The target is a predicted diverged CheY domain-containing protein from Methyloversatilis.

Target sequence, possibly a single domain: MAILVVGGDHPNQFADSAREAGVDRLHHWSGRRAADHHQPLPRDLRGIVLLIDHVNHGMAARVRKLASANGLPVIYAARSRSQVRNALAQLAA

Starting minibinder: HNFKYGKQLEKIFEKNAPGATKKELKLFQKIFDEEIAKAKAKGKKADPELTVEKIMARFNAKKVDPQLANQTFEAVEKLVKKIL

Co-folded model of the target and the binder:
């Protein structure tokens, strides 16, 4: 299964948490690249973790609309190891 | 029932997330009032959308059904923008 993390600058900081949760693929959209605003959702997503405070509000809105259209849960989390780990675990369950 | 915006949030949940438990609603009402108070303390620098996102992140951290945040987001955002 796959999970998408939106926001933050360094995707490798969540790799250990993803492995602990049993996530096979962890995708990351920083929201700072042009492609992040136009690319389709990765396939086979279980859900989306949206990191607050460093995501463009328009990107956050786009992600919410895409998730709703695909029946995917969105979990909002602060950029902390514990909140992201808990969010990944909740989606993987 | 000491929630300053409790009645408005109750209506939002009745319309958008009718499956929410009373415990879940009370938890959301508490978080909402606290984050609004923090935002008002910032004055002109308050960001309504960030305030909504903080509310939702705290709510999600209590390991409730994440769809409750998704179902209520738009209505909660409109309410926060009216308050701030």

All structures and binding effects described here are computed predictions, and nothing has been measured.

## Trial 1: Position 9

Problem: What does L9→I do in the binder's first helix?

Solution: It is predicted to be harmful and is dropped. Neither side chain keeps contact with the target, so the interface offers no explanation. Isoleucine, branched next to the backbone, may suit the helix less well.

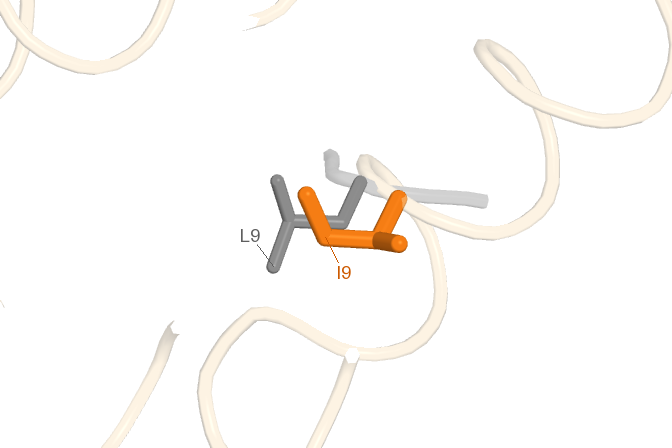
L9→I, with no target residue in range; close-ups show old side chains in gray, new ones in orange and target residues in blue. These views use one predicted model apiece and draw its polar contacts as dashes; only those that persist from model to model count as bonds in the text.

## Trial 2: Position 53

Problem: How does E53→M, in the binder's third helix, affect binding?

Solution: It is expected to enhance affinity and enters the working design. Glutamate rests against target I52, while methionine reaches both I52 and Y76. A flexible, nonpolar chain probably suits these hydrophobic neighbors better than a charged one. Binder K54 also gains contact with target I52, though binder L50 leaves target D53.

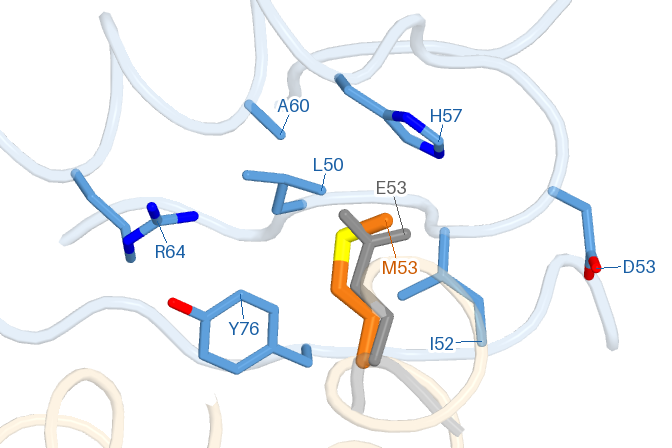
E53→M among target residues including I52, H57, A60 and Y76.

## Trial 3: Position 70

Problem: What follows from N70→Y in the binder's fourth helix?

Solution: The variant is expected to be a much weaker binder and is discarded. Asparagine lies against target V74 and hydrogen-bonds to its backbone. With tyrosine, the binder cannot be placed reliably, perhaps because a bulky ring cannot replace a small amide so near the target's strand.

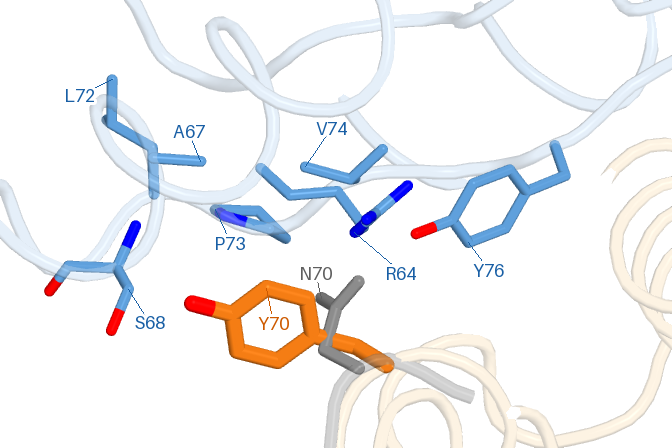
N70→Y with target R64, L72, P73, V74 and Y76.

## Trial 4: Position 66

Problem: What is the effect of P66→E in the binder's fourth helix?

Solution: It is predicted to be harmless but no help, so proline stays. Both residues touch target I75, suggesting that this contact does not need the proline ring. Binder N70 loses its packing against target V74 at no evident cost.

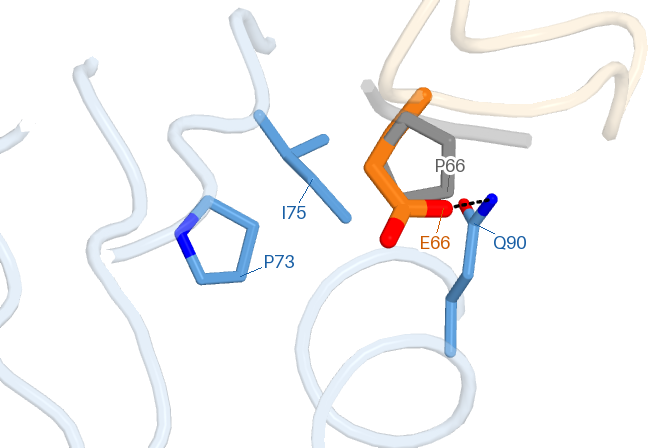
P66→E beside target P73, I75 and Q90.

## Trial 5: Position 56

Problem: How does M56→I fare in the binder's third helix?

Solution: It is expected to reduce affinity sharply, and methionine remains. Both side chains meet target Y76, but with isoleucine, binder K63, V64 and N70 lose contacts with target N86, Q90 and V74, respectively. Branching near the backbone may disturb how the helix sits.

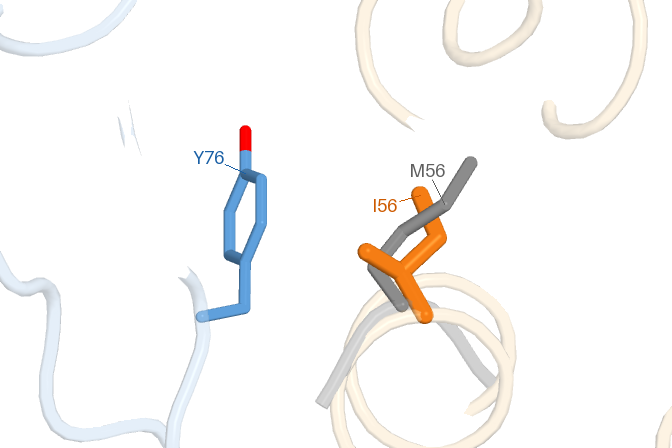
M56→I next to target Y76.

## Trial 6: Position 16

Problem: Does N16→H, in the binder's first helix, change anything?

Solution: Predicted affinity holds about level, and the mutation is not kept. Neither residue consistently reaches the target, which probably explains the indifference.

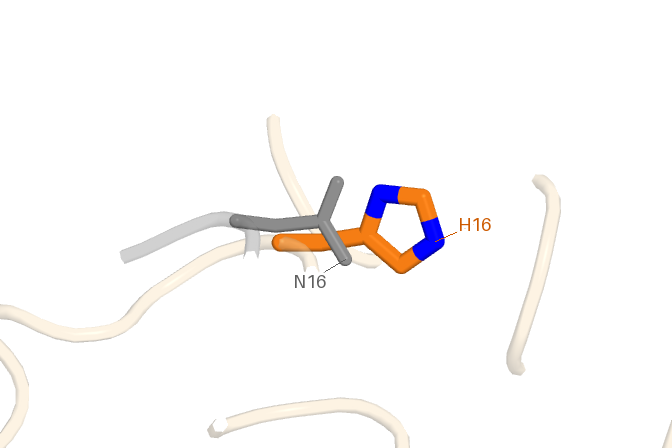
N16→H, with no target residue near enough to draw.

## Trial 7: Position 49

Problem: What happens when E49→N removes a charge from the binder's third helix?

Solution: The mutation is predicted to be neutral, so glutamate stays. Asparagine preserves the contact with target H57 and adds a hydrogen bond to it, while binder D47 loses its own bond to that histidine. The gain and loss may cancel.

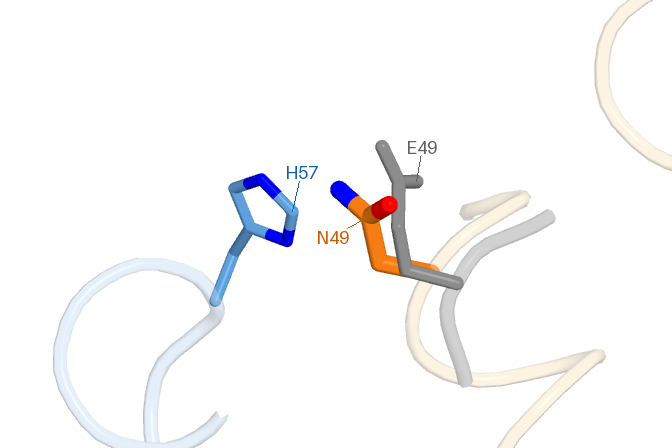
E49→N beside target H57.

## Trial 8: Position 47

Problem: What comes of D47→G in a binder loop?

Solution: The variant is expected to bind about as well and is not adopted. Aspartate's hydrogen bond to target H57 disappears, and glycine makes no lasting contact, though binder M53 picks up target V55. The bond appears dispensable.

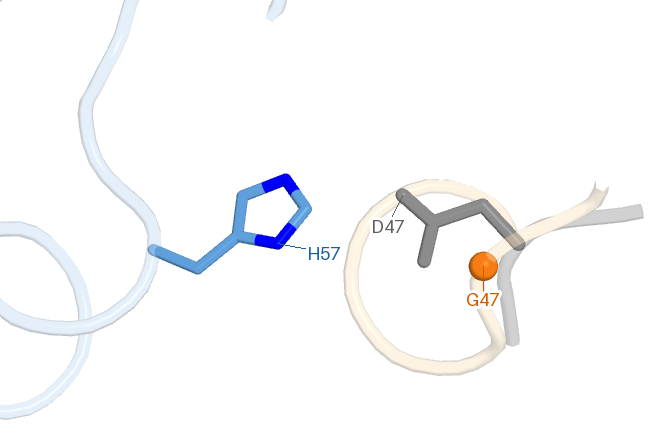
D47→G near target H57.

## Trial 9: Positions 47 and 60

Problem: How do D47→Q in the binder's loop and N60→Q in its third helix act together?

Solution: The pair is predicted to be helpful, and both join the working design. Q47 gives up the bond to target H57. N60 touches target I75 and hydrogen-bonds to the backbone of Y76; the longer Q60 does the same and also bonds to the backbone of V74. The gain comes even though binder A57, K63 and V64 lose contacts. An amide spanning the strand's backbone is a plausible reason, but neither mutation is tested alone.

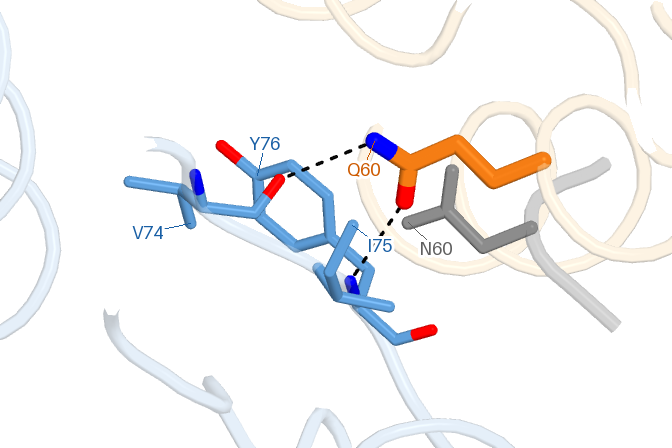
N60→Q along target V74, I75 and Y76.

## Trial 10: Positions 57 and 60

Problem: What do A57→Y and Q60→L do together in the binder's third helix?

Solution: They are predicted to be very harmful, and both are dropped. Beforehand, A57 sits against target Y76 and Q60 bonds to the target's strand; afterward, no dependable binding arrangement emerges. Tyrosine may crowd the interface, and leucine's side chain cannot form hydrogen bonds. Either or both could be responsible.

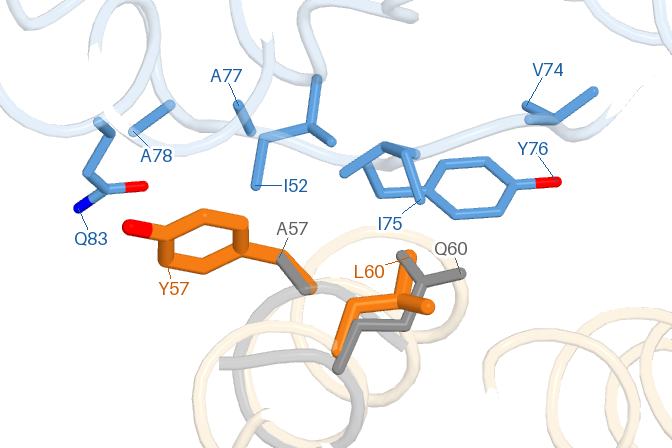
A57→Y and Q60→L, laid onto the earlier design's pose, with target residues including I52, V74, I75 and Y76.

## Trial 11: Position 67

Problem: How does the design respond to Q67→F in its fourth helix?

Solution: The result is expected to be a stronger binder and becomes the working design. Glutamine only grazes target P73, whereas phenylalanine lies across G71, L72 and P73. Its flat ring probably buries more of this loop's surface. Binder P66 also gains contact with target P73, and binder N70 adds a hydrogen bond to the backbone of target L72.

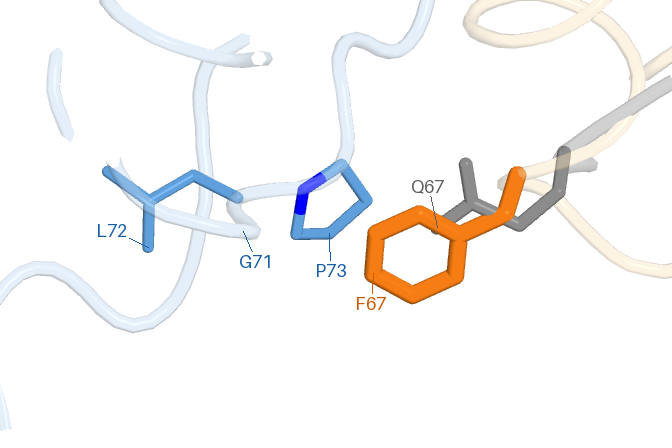
Q67→F with target G71, L72 and P73.

## Trial 12: Position 73

Problem: What does F73→N do in the binder's fourth helix?

Solution: A large drop in affinity is expected, so phenylalanine stays. Its ring rests against target R64 and Y76, while asparagine offers only a hydrogen bond to R64. Several contacts elsewhere shift too. The polar bond apparently cannot replace broad aromatic contact.

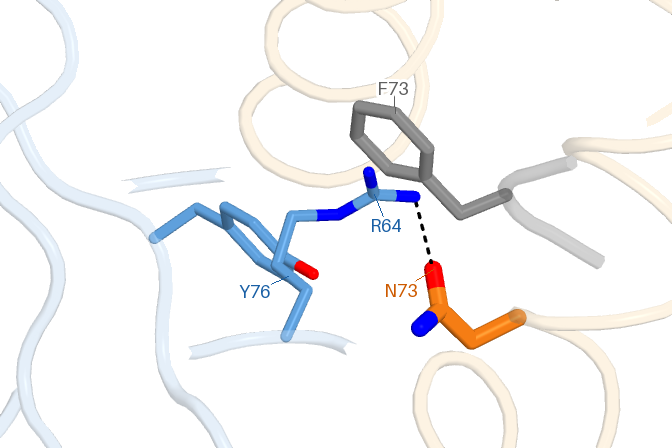
F73→N beside target R64 and Y76.

## Trial 13: Position 69

Problem: What is the result of A69→V in the binder's fourth helix?

Solution: It is predicted to be strongly harmful and is set aside. Alanine just brushes target Y76; valine makes fuller contact, while binder K54 loses target I52. The added bulk may be crowding the tyrosine.

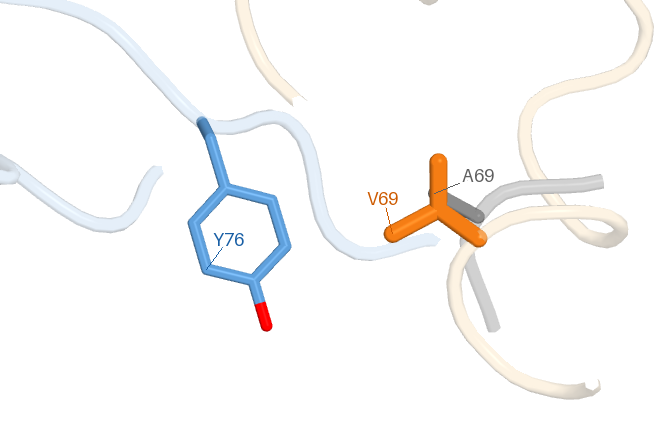
A69→V next to target Y76.

## Trial 14: Position 66

Problem: How does P66→L compare with the working design?

Solution: Little change in affinity is predicted, and proline is retained. Leucine trades proline's contact with target P73 for one with I75. Since glutamate is also tolerated, this binder position seems permissive.

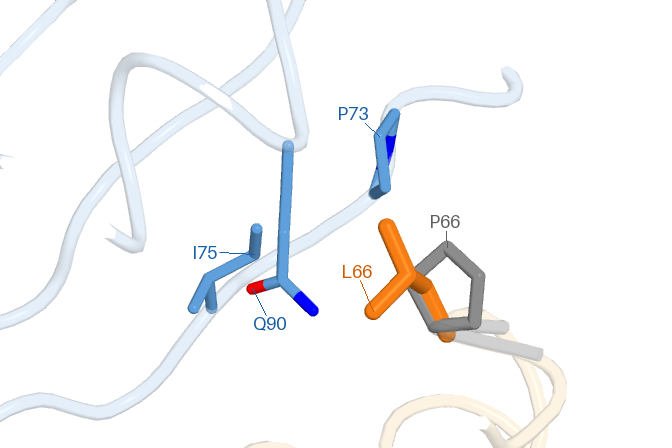
P66→L beside target P73, I75 and Q90.

## Trial 15: Position 56

Problem: What happens with M56→Q in the binder's third helix?

Solution: It is predicted to be harmless, without a gain, so methionine stays. Glutamine keeps the contact with target Y76, and binder P66 and N70 adjust theirs. Like methionine, and unlike isoleucine, it is unbranched near the backbone, suggesting that shape matters more here than hydrophobicity.

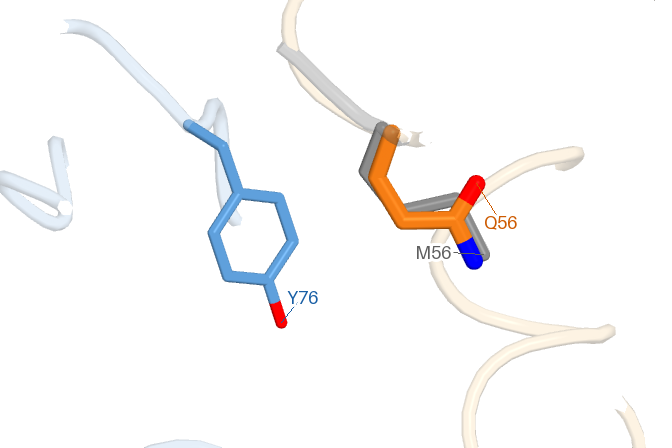
M56→Q next to target Y76.

## Trial 16: Position 69

Problem: What does A69→L do in the binder's fourth helix?

Solution: It is expected to reduce affinity greatly, and alanine remains. Leucine presses against target Y76, which alanine hardly reaches, and binder N70 loses its hydrogen bond to the backbone of target V74. Leucine normally suits helices, so size is the likelier problem shared with valine.

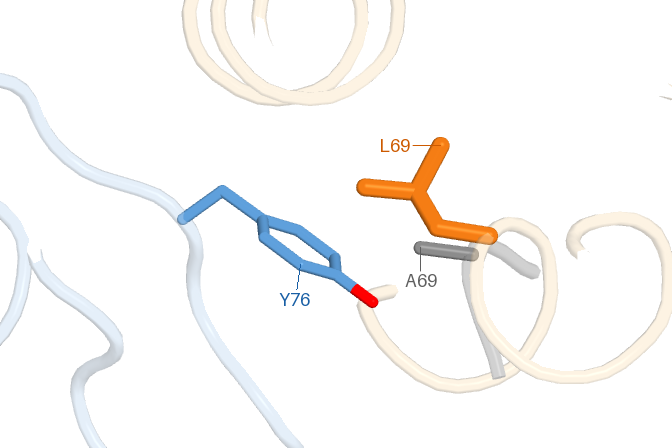
A69→L next to target Y76.

## What the predictions favor

The best design comes from trial 11. It carries D47→Q, E53→M, N60→Q and Q67→F, and is expected to be a much stronger binder than the starting design.

Final sequence: HNFKYGKQLEKIFEKNAPGATKKELKLFQKIFDEEIAKAKAKGKKAQPELTVMKIMARFQAKKVDPFLANQTFEAVEKLVKKIL

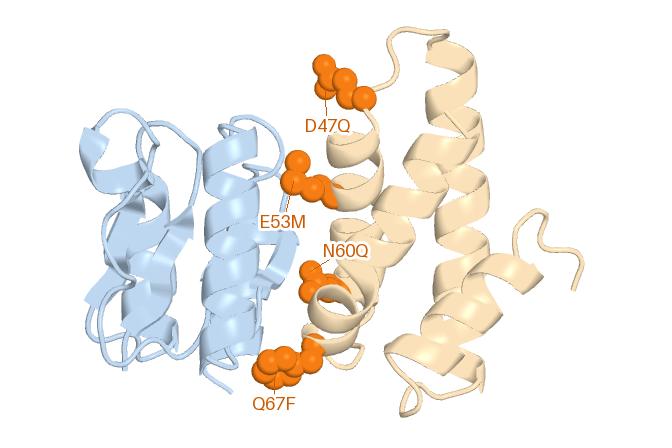
The final complex, with the target in pale blue, the binder in pale orange and the changed side chains as orange spheres.

The predictions favor nonpolar cover around target Y76, with binder M53 bridging it to target I52 and binder F73 bridging it to target R64. Binder F67 adds a ring over the target's G71–P73 loop. The neighboring backbone appears to want amide partners: binder Q60 bonds to target V74 and Y76, and binder N70 to target L72 and V74.

Binder positions 47, 49 and 66 tolerate the alternatives tried, although E49 bonds to target H57 and forms a salt bridge with target R64 in the final model.

Near target Y76, the predictions favor alanine at binder position 69 and a long, flexible chain at 56. They argue against isoleucine at 9 or 56, added bulk at 69, tyrosine at 70, losing the ring at 73, and combining tyrosine at 57 with leucine at 60.